# A nanobody interface with a Paenibacillus PqqD family protein

The starting design was a 114-residue nanobody that laid its CDR3 loop along a strand of its target, a PqqD family protein from Paenibacillus, and set CDR1 against the neighbouring helices. All structures and binding outcomes described here were computed, not measured.

Target sequence: MMYKLNARDFGWNKIDEDFVVFTMTDEKYHVFNETAKDLFEFIHVHEGCSIDDINNYFKQNYEIENQEQLSQDIKILLEQMQQIGMLYEIS

Starting design: DVQLQESGGGLVQAGGSLRLSCAASGSVFSLMNRGWWRQAPGKEREFVARINSIPKTKLADSVKGRFTISIDSAENTLALQMNRLKPEDTAVYYCFANLITIYWGQGTQVTVSS

Folding the sequences together gives this model.
């Protein structure tokens, strides 16, 4: 399962310390925390990536004891980004 | 969605202490930033403290050494321990949670009398 960005459907900018995403479909602003920004940048740099790539990245770079909870939370974050139109899933 | 409810505010004399709590309902995730902002009458809302999933805290300079932020994961409760309170700390204190959206509580009043 692959995730790719809908590059035509949003814009983003760093304003001071905030990472702000504007979604074209609903014309809304979203304020991403550091973790959401990190996931966005990972997908952006790799021009798409699998759920396994994402889980391995976070497993190696974040100090979270409960790895099953981390994987579930990443899936929820991906679903939220998908709901606002930033990314889509390819099987 | 996340719903946040502050408690623990009140009136205290200068030099005293208060402990604020923020209970969260709904899906609270390990990846969220959680923290506190405050707003005094006639002033803009100002940052107080935050904690994230890489248990790293940040405190505003004006409260360093006096305030401590923590999470009780068993009860899913964010806490702000406020010591050596000053009249300048008088404000409505709002808790927040943030992943791709900022959720705010309704606020709790803290009043520090001289």
């Amino acid at each position: 399962m692959m995730y790719k960005l809908n590059a035509r459907d949003f814009g983003w900018n760093k304003i001071d310390e905030d990472f702000v995403v504007f979604t074209m479909t609903d014309e809304k602003y979203h304020v991403f925390n550091e973790t959401a920004k990190d996931l966005f940048e990972f997908i952006h740099v790799h021009e798409g990536c699998s759920i396994d790539d994402i889980n391995n990245y976070f497993k190696q770079n974040y100090e979270i004891e409960n790895q099953e909870q981390l994987s579930q939370d990443i899936k929820i974050l991906l679903e939220q980004m998908q709901q606002i139109g930033m990314l889509y899933e390819i099987s | 969605d996340v719903q946040l409810q502050e408690s623990g505010g009140g009136l205290v004399q200068a030099g005293g202490s208060l402990r604020l709590s923020c209970a969260a309902s709904g899906s609270v995730f390990s990846l969220m930033n959680r923290g506190w902002w405050r707003q005094a009458p006639g002033k803009e809302r100002e940052f107080v403290a935050r904690i994230n999933s890489i248990p790293k805290t940040k405190l505003a300079d004006s409260v360093k050494g006096r305030f401590t932020i923590s999470i009780d994961s068993a009860e899913n409760t964010l806490a702000l321990q406020m010591n050596r309170l000053k009249p300048e700390d008088t404000a409505v204190y709002y808790c927040f949670a943030n992943l791709i959206t900022i959720y705010w509580g309704q606020g709790t009043q803290v009043t520090v009398s001289s």

Numbering is sequential along each chain and follows no antibody scheme. Residues belong to the binder unless marked as the target's; both chains began with an N33.

In CDR3, N98, L99 and I100 hydrogen-bonded to target V31 and N33, largely through backbone atoms. L99 rested on target L77, and I100 lay among target F32, Q80 and I84. In CDR1, F29 touched target I76, S30 bonded to target D73, and L31 fitted against target T35, D73 and I74. From CDR2, R50 formed a salt bridge with target E34 and I54 met target Y62.

Each step mutated the best design so far, called the incumbent.

## CDR1 against the target helix

Step 1 evaluated F29→N, and the result was a tighter predicted binder than the starting design. The phenyl ring had leaned on target I76, whereas asparagine lay against target D73 and hydrogen-bonded to its backbone. A small polar group apparently suited this helix surface, even though R50 lost its salt bridge. This design became the incumbent.

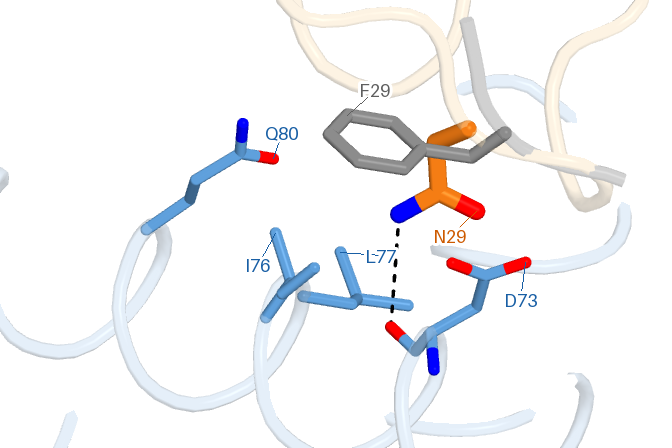
F29→N near target D73, I76, L77 and Q80, with the old side chain gray, the new one orange and target residues blue. Each close-up shows one of several predicted models, with close polar atoms joined by dashes; the discussion ignores those that don't recur across predictions.

## The aliphatic side chains of CDR3 and CDR1

In step 2 the binder was changed by L99→V/I100→L, and predicted binding was impaired. Both backbone hydrogen bonds survived. V99 still touched target L77 and added target N33, while L100 exchanged target I84 for L77 and M81. The loss probably lay in side-chain fit, but this step alone could not assign it to either mutation. Neither was kept.

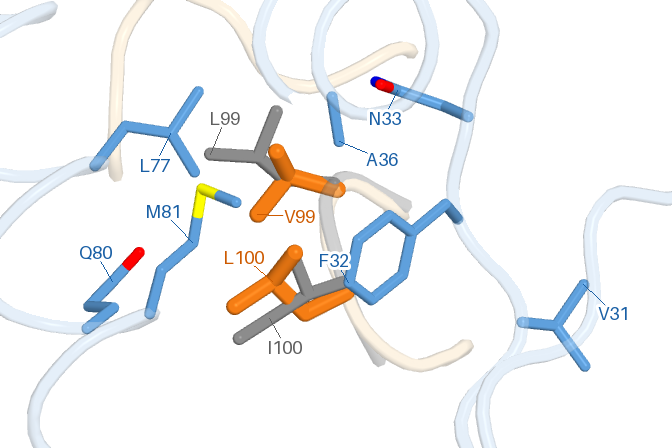
L99→V/I100→L among target F32, N33, L77, Q80 and M81.

Compared with the incumbent, the binder carrying I100→R in step 3 showed a large loss of predicted affinity. Arginine retained only target F32, giving up target Q80 and I84 and the backbone bond to target V31. N98 and I102 also let go of that valine, although R50 regained its salt bridge. A long, charged side chain in this mostly nonpolar site seemed to pry CDR3 from the strand.

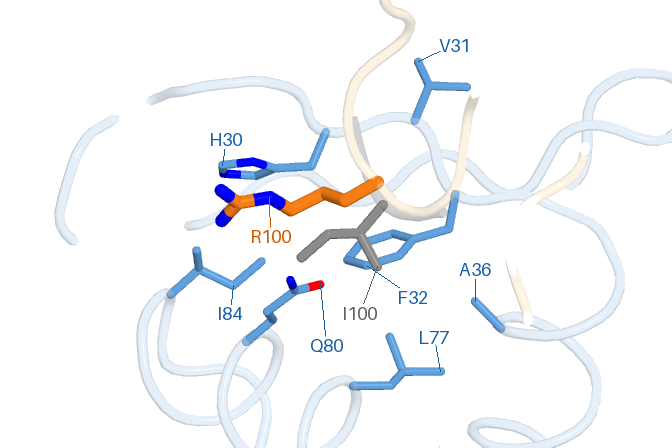
I100→R beside target V31, F32, Q80 and I84.

Step 4 assessed L31→R/L99→V, and the prediction placed it far below the incumbent. The two leucines had lain against the target helices, but the mutant could not be positioned reliably, so its contacts were unknown. Burying a charge near target I74 was a plausible cause, though the arginine was never tried alone.

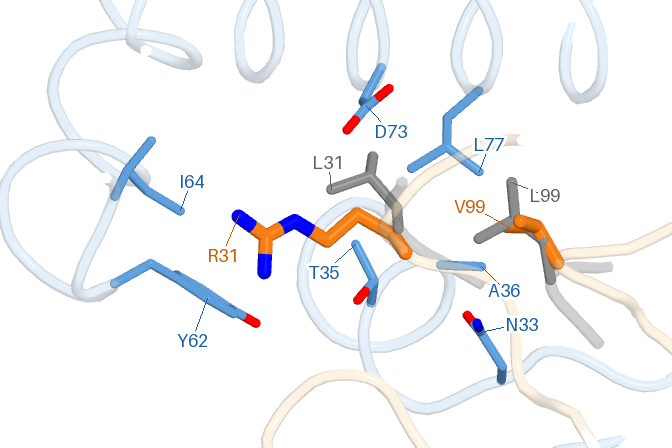
L31→R/L99→V with target N33, T35, D73 and L77.

With the incumbent as the baseline, I100→L alone in step 5 left predicted affinity about the same. Leucine preserved the backbone bond to target V31 and again traded target I84 for L77 and M81. The site thus accepted either isomer, which implicated the shorter valine at 99, alone or in combination, in the loss at step 2. The incumbent kept I100.

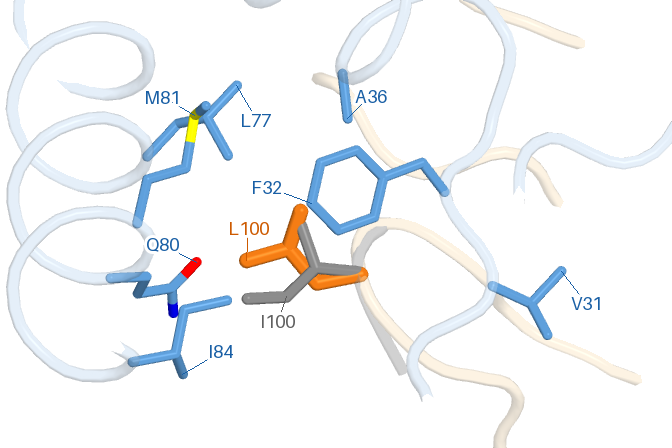
I100→L among target V31, F32, L77, M81 and I84.

With L99→R in step 6, the modelled association deteriorated sharply. Leucine had paired its backbone with target N33 and covered target L77; with arginine, no dependable bound arrangement emerged. A guanidinium group is costly to strip of water, and this nonpolar contact probably offered little in return.

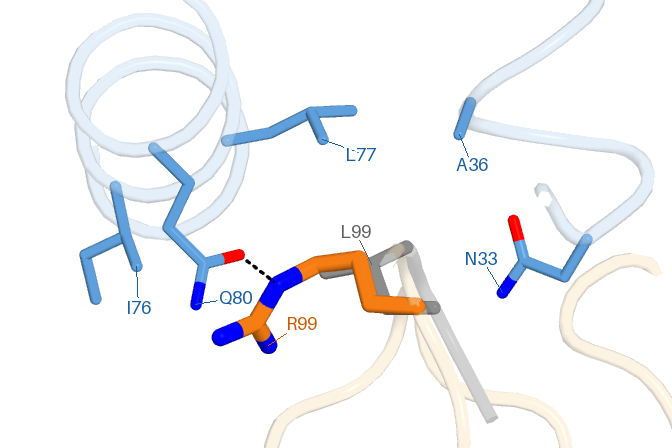
L99→R near target N33, A36, L77 and Q80.

## CDR1 opposite target N33

Step 7 examined N33→P in the binder, which gave a far looser predicted complex than the incumbent. The asparagine had rested against target N33, whereas the proline variant had no trustworthy placement. Proline lacks an amide hydrogen and restricts the backbone, so it may have distorted the end of CDR1.

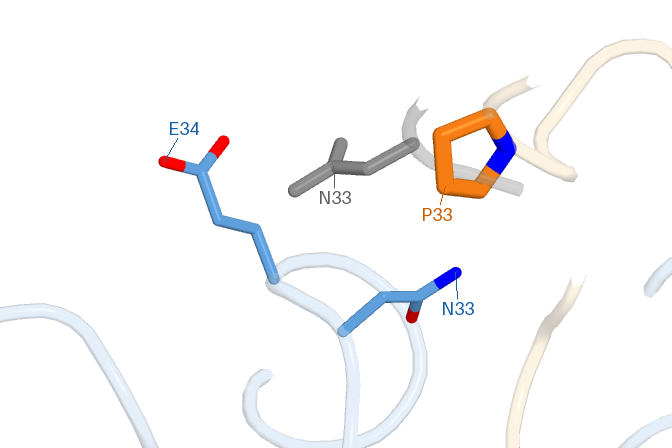
Binder N33→P opposite target N33 and E34.

Step 8 changed the same position by N33→D, and an enhancement of predicted binding followed. Aspartate maintained the contact with target N33 and added a hydrogen bond to it. Nearly the same shape as asparagine but a stronger acceptor, it plausibly made a better partner for the target's amide. The mutation joined N29 in the incumbent.

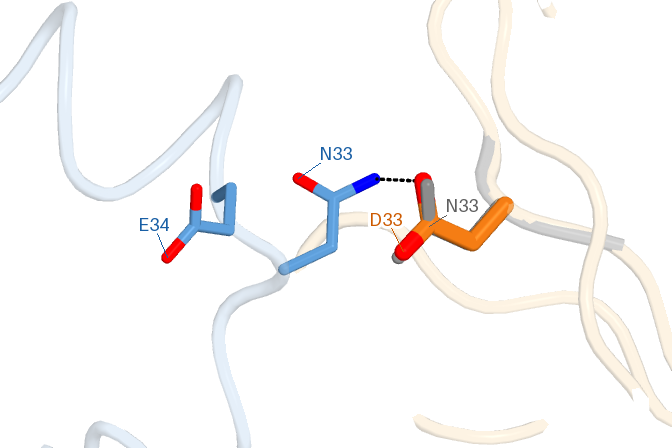
Binder N33→D opposite target N33 and E34.

## The flanks at target Y62 and H30

Relative to that incumbent, the binder carrying I54→F/T101→D in step 9 gained predicted affinity. In CDR2, the larger phenylalanine kept target Y62 and reached target I64 as well. In CDR3, threonine had only grazed target V31, whereas aspartate lay against target H30 and hydrogen-bonded to it. D33 meanwhile lost its hydrogen bond. Broader nonpolar contact, the new polar bond or both could have explained the gain, and the two mutations were carried forward together.

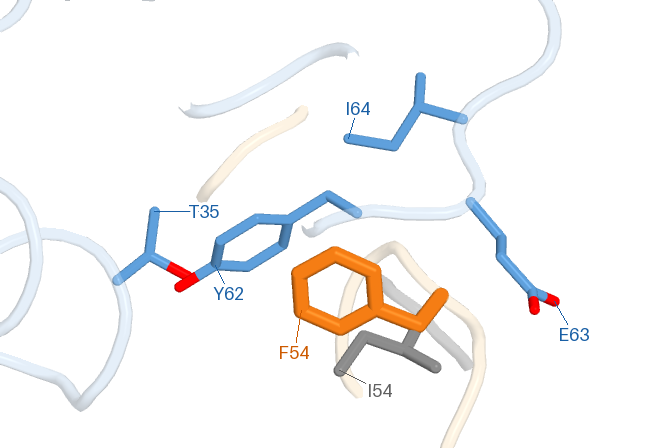
I54→F beside target T35, Y62, E63 and I64.

In step 10, the prediction for D101→N placed it about level with the incumbent. Asparagine made less packing contact with target H30 but still hydrogen-bonded to it, suggesting that a negative charge was unnecessary here. D101 stayed.

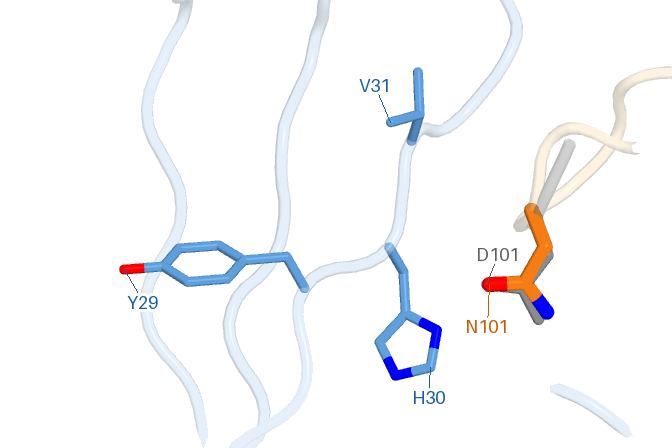
D101→N beside target Y29, H30 and V31.

Against the same baseline, D101→P in step 11 greatly lowered predicted affinity. Proline left target H30 and found no lasting partner. The damage spread to N98, which lost its bond to target V31, and L99, which lost its backbone bond to target N33. New contacts from I100 to target L77 and Q80 did not compensate. Proline probably bent CDR3 out of the shape needed to follow the strand.

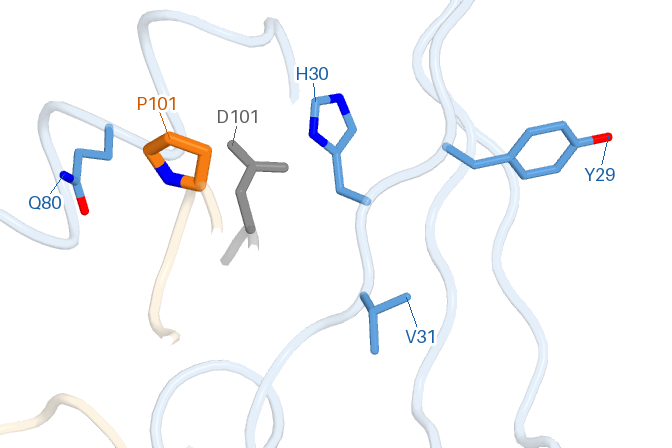
D101→P with target Y29, H30, V31 and Q80.

## The surface around target L77

With I100→Y in step 12, the modelled association seemed to deteriorate. Tyrosine retained the contacts of isoleucine and added target L77, but I102 slipped off target V31. The bulky ring may have fitted only by displacing the adjoining part of the loop, so an added contact did not mean a better interface.

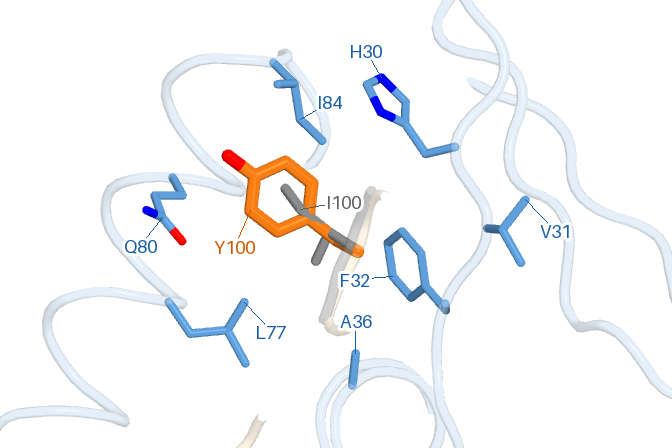
I100→Y among target V31, F32, L77, Q80 and I84.

Step 13 tested L99→F, and the resulting binder was predicted to be looser than the incumbent. Phenylalanine held the backbone bond to target N33, touched target L77 and extended to target Q80. However, N29 lost its bond to the backbone of target D73, suggesting that the ring disturbed the seating of CDR1. Leucine appeared to be the best fit of the side chains tried here.

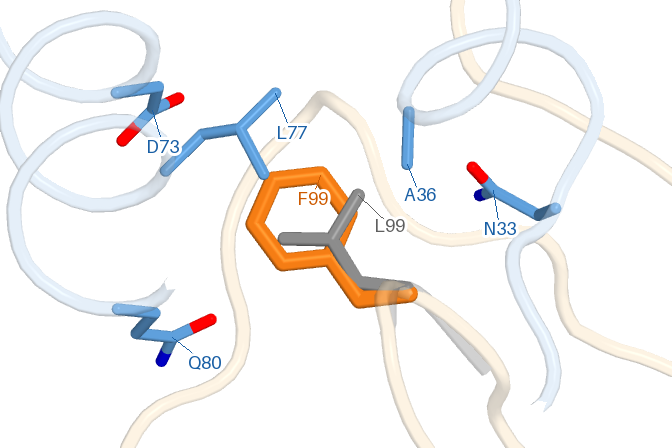
L99→F near target N33, D73, L77 and Q80.

In step 14 the binder was altered by L31→S, and computed binding weakened. Leucine had spanned target T35, D73, I74 and L77; of these, serine reached only D73, though its backbone still bonded to target N33. N29 and S30 each lost a bond to target D73 and picked up target I76 and Q69, respectively, while D33 regained its hydrogen bond. These rearrangements apparently could not replace the nonpolar bulk of leucine, which was retained.

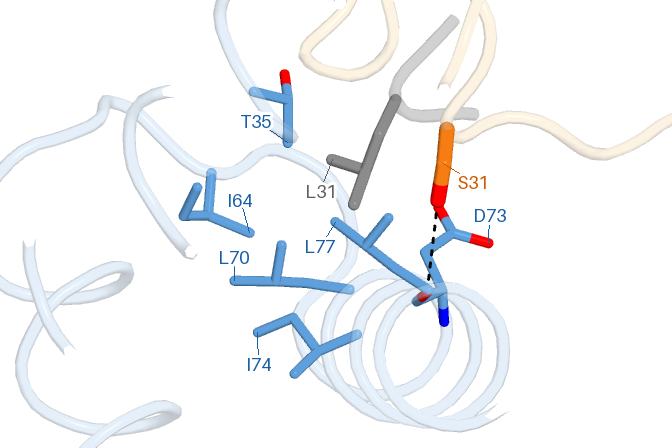
L31→S among target T35, D73, I74 and L77.

## The CDR2 edge

Compared with the incumbent, the binder carrying P55→G in step 15 showed essentially no change in predicted affinity. Neither residue engaged the target consistently, which probably explained the tolerance. The bond from D33 to target N33 reappeared without evident benefit, and P55 stayed.

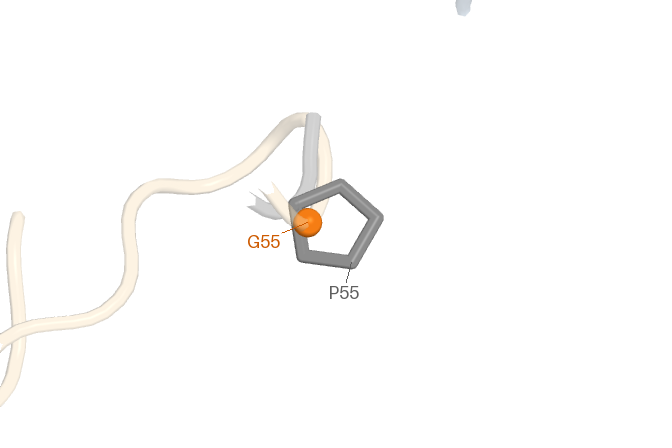
P55→G, with no target residue near enough to be drawn.

In step 16, the calculation for S53→G put it roughly level with the incumbent. Serine had merely brushed target I64, and glycine made no persistent contact. So marginal a touch seemed dispensable, and the mutation was not adopted.

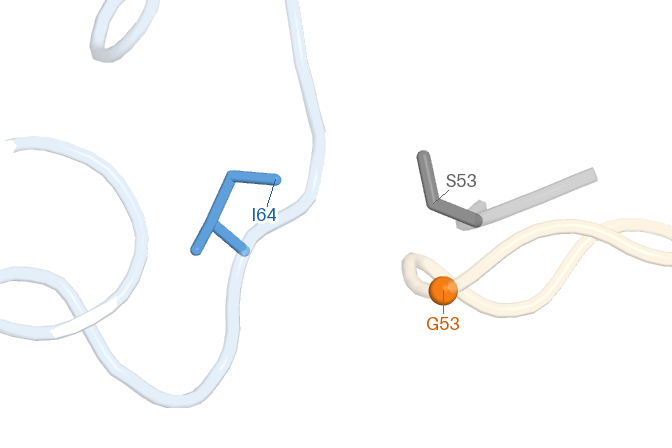
S53→G near target I64.

Taking the incumbent as the baseline, S53→P in step 17 kept predicted affinity about where it was. A faint contact with target T35 replaced the one with target I64, and D33 again recovered its hydrogen bond. Unlike positions 33 and 101, this site tolerated proline, perhaps because little of the interface depended on it. The incumbent remained unchanged.

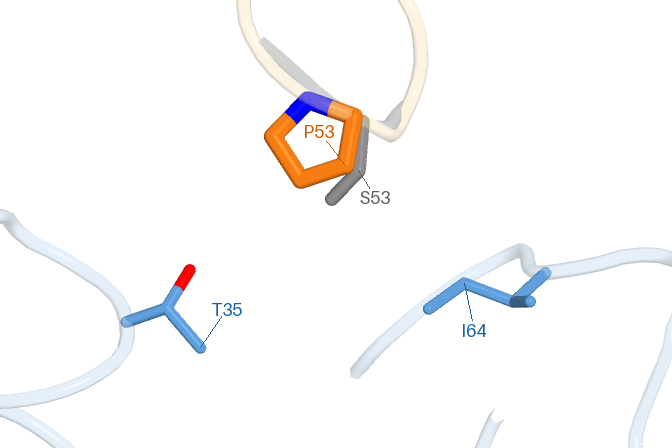
S53→P near target T35 and I64.

## The interface as a whole

The best design was the one reached at step 9, carrying F29→N/N33→D/I54→F/T101→D. It was predicted to bind far better than the starting design, through a confidently modelled interface that also included a salt bridge from K58 to target E17.

Final design: DVQLQESGGGLVQAGGSLRLSCAASGSVNSLMDRGWWRQAPGKEREFVARINSFPKTKLADSVKGRFTISIDSAENTLALQMNRLKPEDTAVYYCFANLIDIYWGQGTQVTVSS

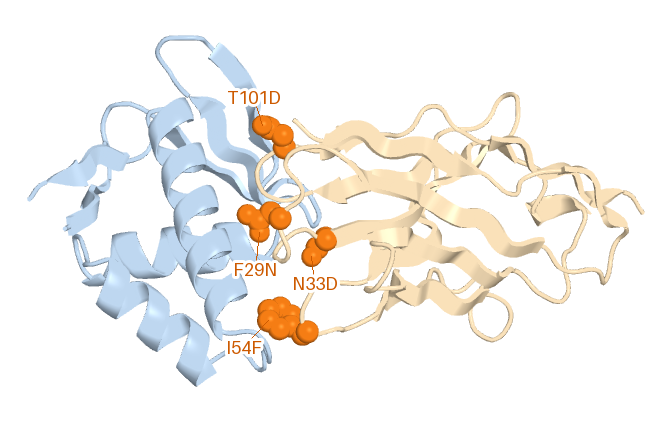
The whole final complex, with the target pale blue, the binder pale orange and side chains that differ from the start as orange spheres.

The predictions favored a CDR3 whose residues 98 to 100 hydrogen-bonded along target V31 to N33, supported by three medium-sized aliphatic side chains. These were leucine at 31 against the helices, leucine at 99 on target L77, and isoleucine or leucine at 100 beside target F32.

Around that core, they favored small polar groups: asparagine at 29 for the backbone of target D73, and aspartate at 33 facing target N33. Phenylalanine at 54, against target Y62 and I64, was favored jointly with aspartate at 101, where asparagine served target H30 about equally well. Positions 53 and 55 tolerated the changes tried without gain.

The predictions argued against aromatic rings at 99 or 100, serine at 31 and probably valine at 99. They argued most strongly against arginine in the nonpolar core and proline at 33 or 101.